# Mutating a minibinder against a ModE family regulator

The binder covered a surface where the target's helices present aromatic and aliphatic side chains beside a strand and loop, with arginines and lysines all around. The target was a ModE family transcriptional regulator from a Caldisericota bacterium, possibly a single domain of it.

Target sequence: MRRMSTKEGRRARADFGLRLKDGLNLNIRFWLSKKGKIVCASGRINLLENIEKFGSLTKAAKSMNISYRHAWLLIDGMRKAYGRKIIKTRIGGFKGGGAELTEEGKKLIKKFYRCRKEILERLRDVK

Starting 85-residue minibinder: NELEEAEAEVEMLKKMYRKDPEAALDYLVNKYGMDRRLVELSEDYDEEVYDDEYYELMRESSPAENRAMLLYMIIVDAAEDAAEQ

All structures and outcomes here were computed, and none was checked by experiment. Each mutant was compared with its parent, the best design up to that point. Mutated residues always belong to the binder, and their partners to the target.

## Mutant 1

Tyrosine went in place of Arg67, which lay against target Ile91 and hydrogen-bonded to the Gly92 backbone. Following this mutation, predicted binding was essentially unchanged, and the parent stayed. The ring rested on target Lys95, perhaps offsetting the contacts lost around Ile91.

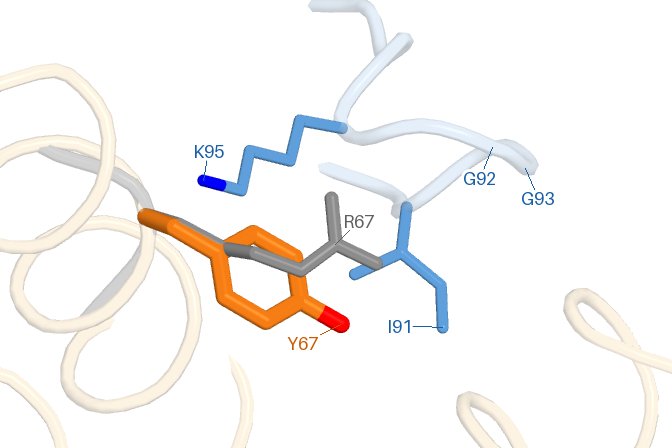
Tyrosine (new side chain, orange) in place of Arg67 (old, gray), with target Ile91, Gly92 and Lys95 (blue). Dashes in these pictures mark polar contacts in a single prediction; the text goes by what most predictions agree on, which may be fewer bonds.

## Mutant 2

This mutant had alanine in place of Val39, glycine in place of Glu43 and tyrosine in place of Glu65. Val39, through its backbone, and Glu43 had contacted target Lys80, while Glu65 paired with Arg69. The prediction, in summary: a large setback. No reliable complex emerged. Glycine may have loosened the binder's third helix, but the mutations could not be separated.

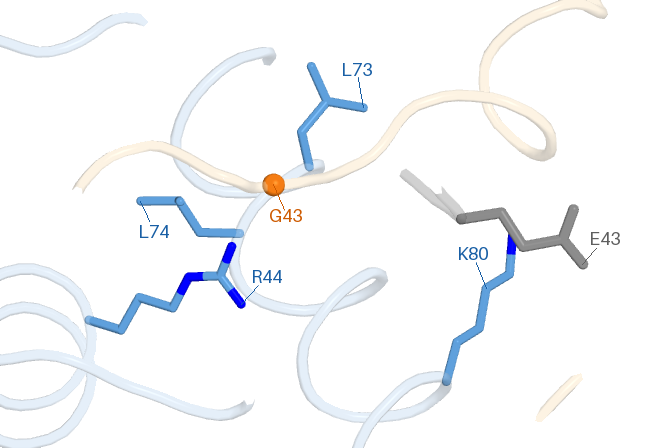
Glycine in place of Glu43, overlaid on the parent's pose, with target Arg44, Leu73, Leu74 and Lys80.

## Mutant 3

Isoleucine went in place of Asp44, alanine in place of Met69 and proline in place of Leu70. Asp44 had paired with target Lys37, Met69 nestled among Tyr68, Arg69 and Trp72, and Leu70 met Thr89 and Ile91. All told, this variant was predicted to bind far more weakly. Its placement was uncertain. Proline disrupts helices and alanine cannot fill a methionine's space, so either could have contributed.

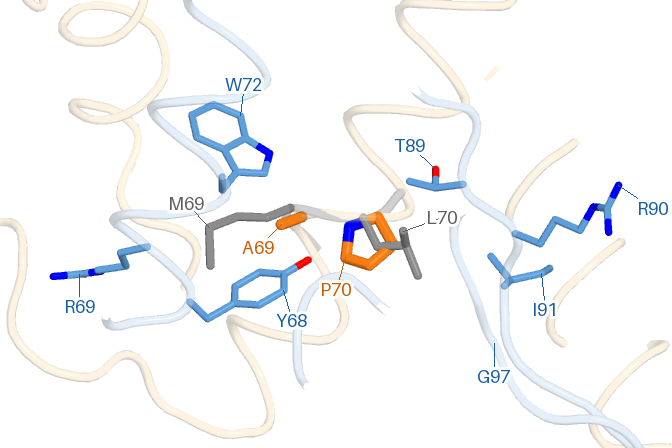
Alanine in place of Met69 and proline in place of Leu70, with target Tyr68, Trp72, Thr89 and Ile91.

## Mutant 4

Aspartate went in place of both Glu2 and Glu43, and leucine in place of Ile74. These had touched, respectively, the target's Phe94 backbone, Lys80, and Thr89 through Ile91. Following these mutations, modelled binding was about the same, and the parent was retained. Asp2 met target Gly93, Asp43 paired with Lys80, and Leu74 kept its neighbors. Preserving charge and hydrophobicity probably explained the tolerance.

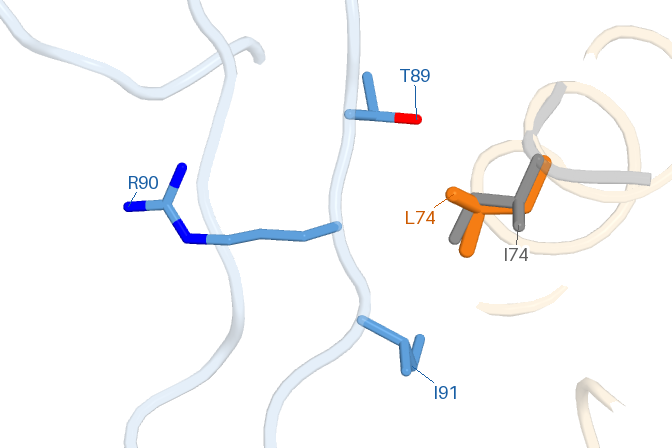
Leucine in place of Ile74, with target Thr89, Arg90 and Ile91.

## Mutant 5

This mutant combined lysine in place of Glu65, leucine in place of Ile74 and serine in place of Asp77. The originals had met target Arg69, Thr89 through Ile91, and Lys85, respectively. The computed result was a setback. Leu74 held its contacts and Ser77 hydrogen-bonded to target Lys85, but Lys65 found no lasting partner. A positive charge near target Arg69 was a plausible liability.

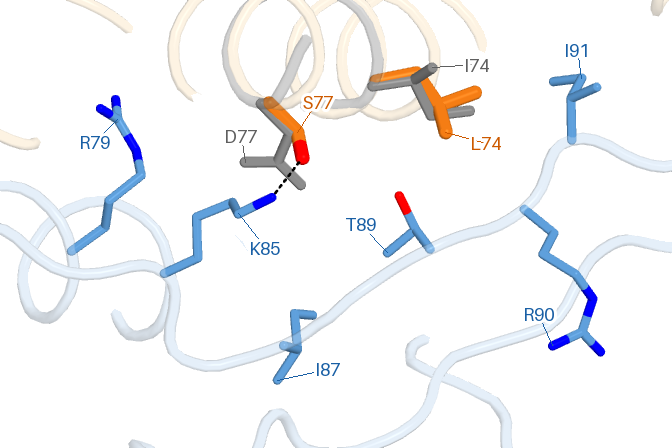
Leucine in place of Ile74 and serine in place of Asp77, with target Lys85, Thr89 and Ile91.

## Mutant 6

Tryptophan went in place of Ser61, a loop residue resting against target Arg69. Overall, the variant was expected to bind far more weakly. The complex could not be modelled reliably, suggesting that this spot lacked room for a large ring.

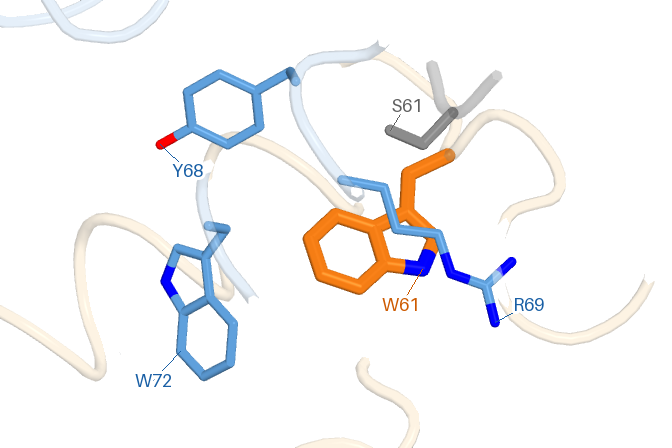
Tryptophan in place of Ser61, with target Tyr68, Arg69 and Trp72.

## Mutant 7

Valine went in place of Glu47, alanine in place of Glu56 and phenylalanine in place of Glu80. Glu47 and Glu80 had formed salt bridges with target Arg44 and Arg79, while Glu56 grazed Arg69. After these mutations, the complex showed impaired predicted binding. Val47 only brushed target Ile38 and Arg44, Ala56 remained peripheral, and Phe80 leaned on Lys85. Shedding so much negative charge against a basic surface may have been costly.

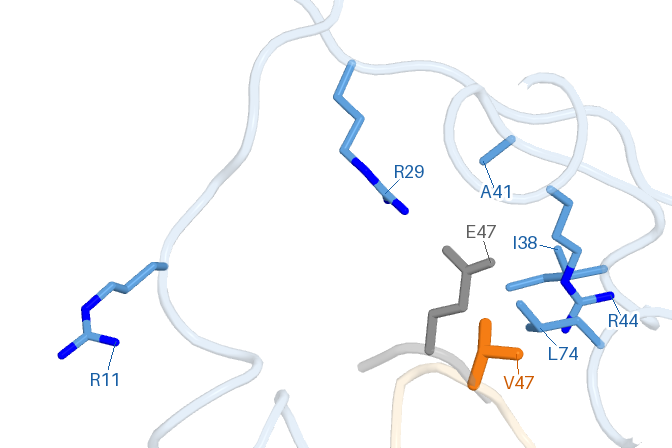
Valine in place of Glu47, with target Ile38, Arg44 and Leu74.

## Mutant 8

Glutamate went in place of Leu3, which skimmed target Ile91 and Gly93, and aspartate in place of both Glu65 and Glu80, the partners of target Arg69 and Arg79. In summary, the change was predicted to be neutral and was not adopted. Glu3 stayed marginal, and both aspartates kept their salt bridges, so the shorter acids apparently sufficed.

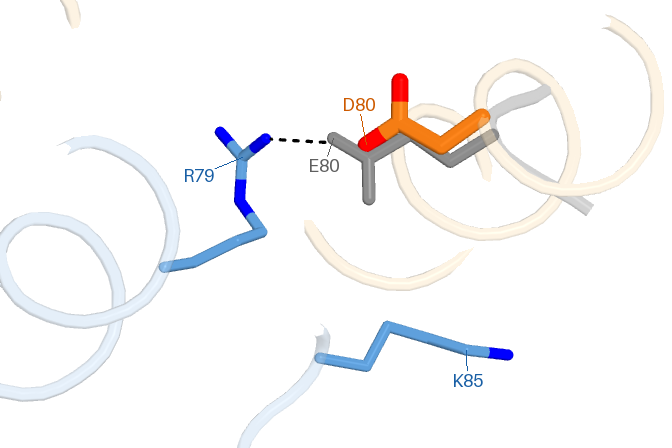
Aspartate in place of Glu80, with target Arg79 and Lys85.

## Mutant 9

Tryptophan went in place of Ser42 and aspartate in place of Ser61. Ser42 had touched target Leu73 and hydrogen-bonded to Asp76 and Lys80, while Ser61 met Arg69. All told, modelled binding was far weaker. Asp61 reached target Ser67 and the Tyr68 backbone, but Trp42 had no stable partner, and binder Met34 and Leu38 left target Trp72. The bulky ring may have displaced the third helix.

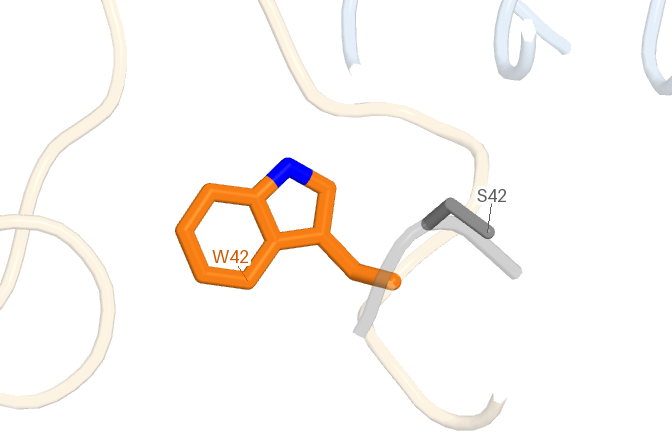
Tryptophan in place of Ser42, with the parent overlaid on the mutant's pose and no target residue close enough to draw.

## Mutant 10

This mutant had isoleucine in place of Glu48, histidine in place of Arg59 and phenylalanine in place of Tyr72. Glu48 had paired with target Arg29, Arg59 sat near the like-charged Arg69, and Tyr72 lay against Trp72. Following these mutations, predicted binding was impaired. Ile48 met target Trp31, His59 made only glancing contacts, and Phe72 stayed on Trp72. The lost salt bridge may have outweighed any relief from repulsion.

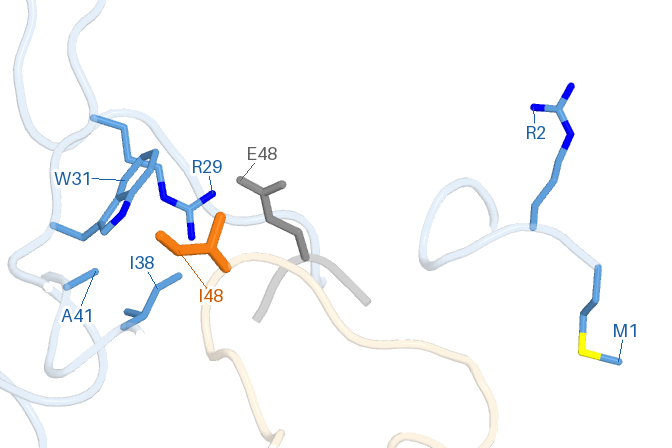
Isoleucine in place of Glu48, with target Arg29, Trp31 and Ile38.

## Mutant 11

Phenylalanine went in place of Leu3, glutamate in place of Asp46 and leucine in place of Glu65. Leu3 had grazed target Ile91 and Gly93, Asp46 had grazed Ile38, and Glu65 paired with Arg69. The computed verdict was a large setback. No dependable binding arrangement emerged, leaving no contacts to explain why.

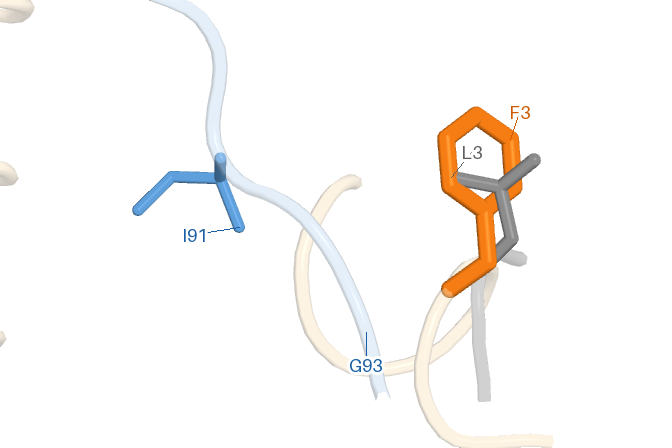
Phenylalanine in place of Leu3, with target Ile91 and Gly93.

## Mutant 12

Leucine went in place of Ser42, the hydrogen-bonding partner of target Asp76 and Lys80, and phenylalanine in place of Arg59, near target Arg69. Altogether, the variant was predicted to bind more weakly. Phe59 hardly engaged the target. Leu42 touched target Leu73 but, lacking a hydroxyl, gave up the serine's hydrogen bonds, a likely cost.

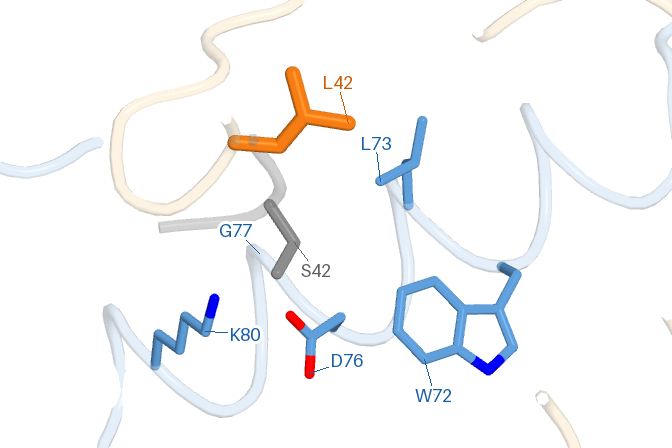
Leucine in place of Ser42, with target Leu73, Asp76 and Lys80.

## Mutant 13

Leucine went in place of Met58 and threonine in place of Val76. Met58 had lain against target His70 and Leu73, its backbone bonded to Ser67, while Val76 brushed Arg79. Following these mutations, modelled binding improved, and this mutant became the parent. Leu58 retained target Ser67 and His70, and Thr76 remained peripheral. Binder Glu43 and Asp77 gained salt bridges to target Lys80 and Arg79, hinting at a subtle repositioning that could not be assigned to either mutation.

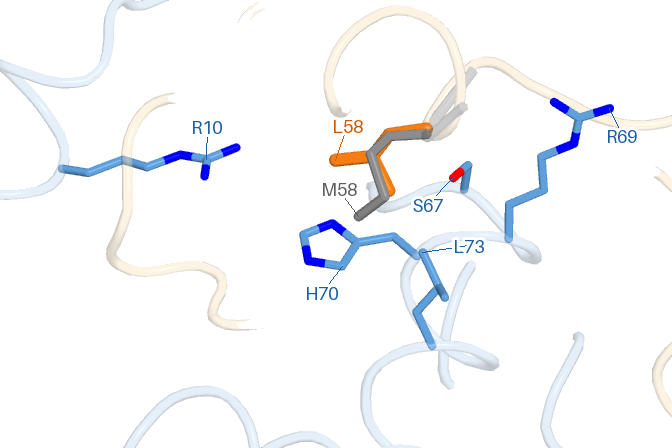
Leucine in place of Met58, with target Ser67, His70 and Leu73.

## Mutant 14

Isoleucine went in place of Glu80, which had paired with target Arg79. In summary, this was a predicted improvement, and it was carried forward. Ile80 only skimmed target Arg79 and Lys85, but binder Met73 and Asp81 settled against those residues, respectively. Closer packing may have outweighed the lost salt bridge. Mutant 7's setback, with phenylalanine here, could have reflected ring shape or its other mutations.

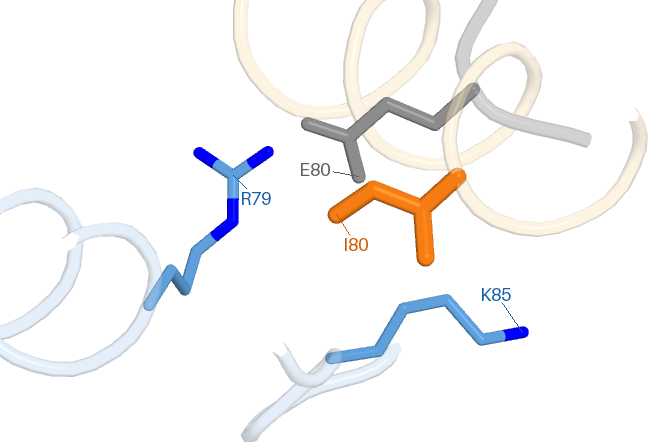
Isoleucine in place of Glu80, with target Arg79 and Lys85.

## Mutant 15

Methionine went in place of Tyr45, which in this parent covered target His70, Leu73 and Leu74 and hydrogen-bonded to His70 and, through its backbone, Arg44. All told, the variant was expected to bind more weakly. Met45 kept only target Leu73, suggesting that a flexible chain could not replace a broad ring bearing a hydroxyl.

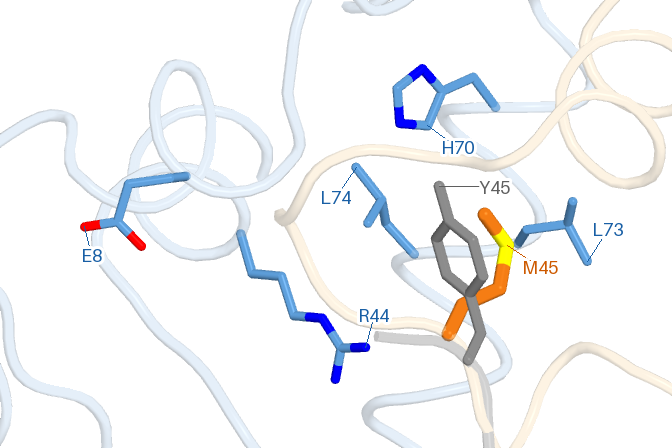
Methionine in place of Tyr45, with target Arg44, His70, Leu73 and Leu74.

## Mutant 16

Glutamine went in place of Glu65, alanine in place of Leu70 and asparagine in place of Asp77. Glu65 had paired with target Arg69, Leu70 met Thr89 and Ile91, and Asp77 paired with Arg79 while touching Lys85. With these mutations, predicted binding improved, giving a new parent.

Gln65 and Ala70 made only light contacts, while Asn77 hydrogen-bonded to the backbone of target Ile87. Binder Met73 shifted onto target Thr89, and binder Thr76 and Ile80 closed on target Arg79. The fifth helix may have seated better, though no single mutation could be credited. The salt bridge at position 65 was evidently dispensable here, so its loss alone need not explain earlier setbacks.

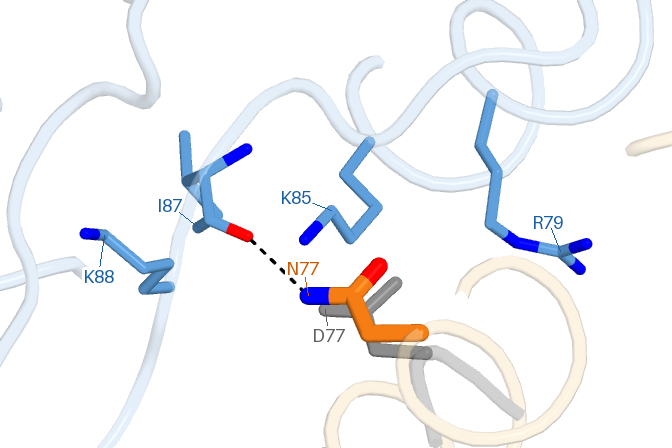
Asparagine in place of Asp77, with target Arg79, Lys85 and Ile87.

## Mutant 17

Tyrosine went in place of Val39, serine in place of Leu41 and glutamine in place of Asn66. These had contacted target Lys80, Leu73 and Tyr68, respectively. The prediction amounted to a large setback. Tyr39 and Gln66 kept their partners, but Ser41 scarcely reached target Leu73, and binder Tyr45 lost contacts with target Arg44 and His70. Thinner hydrophobic cover may have unsettled this region.

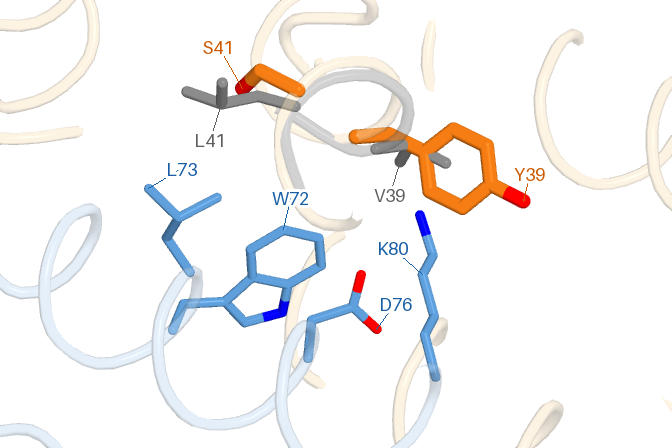
Tyrosine in place of Val39 and serine in place of Leu41, with target Trp72, Leu73 and Lys80.

## Mutant 18

Threonine went in place of Ser42, which hydrogen-bonded to target Asp76 and Lys80. All told, this variant was predicted to bind far more weakly. Thr42 held target Lys80 but lost Asp76, and binder Tyr45 lost its hydrogen bonds. The hydroxyl was still present, so the added methyl group probably crowded a tight site, consistent with the tryptophan and leucine mutants.

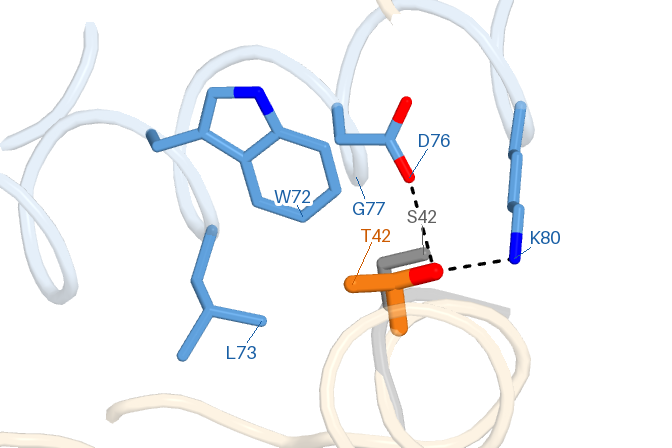
Threonine in place of Ser42, with target Leu73, Asp76 and Lys80.

## Mutant 19

Isoleucine went in place of Leu71, which rested against target Ile91. Following this mutation, computed binding was essentially unchanged, and the parent stayed. Ile71 kept the same contact, suggesting that either aliphatic shape served.

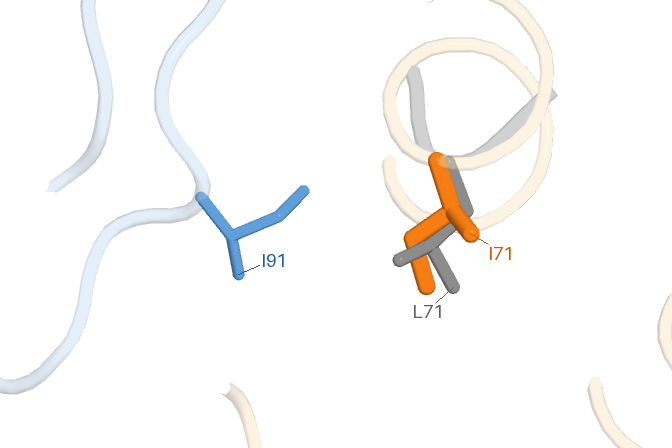
Isoleucine in place of Leu71, with target Ile91.

## What the predictions favor

Mutant 16 was the best design, with a confidently modelled interface and far better predicted binding than the start. It accumulated Leu58, Gln65, Ala70, Thr76, Asn77 and Ile80.

Final sequence: NELEEAEAEVEMLKKMYRKDPEAALDYLVNKYGMDRRLVELSEDYDEEVYDDEYYELLRESSPAQNRAMALYMIITNAAIDAAEQ

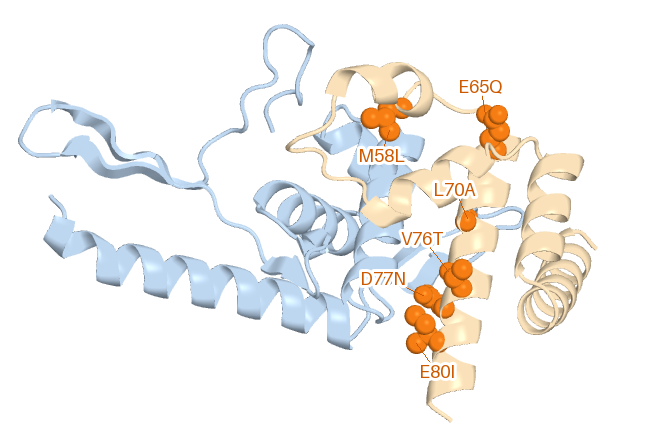
The final complex, with the target pale blue, the binder pale orange and side chains differing from the start as orange spheres.

The predictions favored a hydrophobic center. Binder Met34, Leu38, Met69, Tyr72 and Met73 surrounded target Trp72, Leu41 covered target Leu73, and Leu71 and Ile74 met target Ile91, although most were never mutated alone. Single mutations gave clearer guidance: serine at binder position 42 to bridge target Asp76 and Lys80, tyrosine at 45 against target His70, and a small residue at 61 beside target Arg69.

At the rim, the favored design kept binder Glu47 and Glu48 opposite target Arg44 and Arg29. Yet not every basic residue needed an acid: near target Arg79 and Lys85, the predictions preferred isoleucine at 80, with neutral polar residues at 76 and 77 as part of combined changes.

They argued against anything larger than serine at 42, bulk at 61 and methionine at 45. Less certainly, since these came in combinations, they disfavored glycine or proline within the interface helices, serine at 41, lysine or large hydrophobic residues at 65, and removal of the acids at 47 and 48.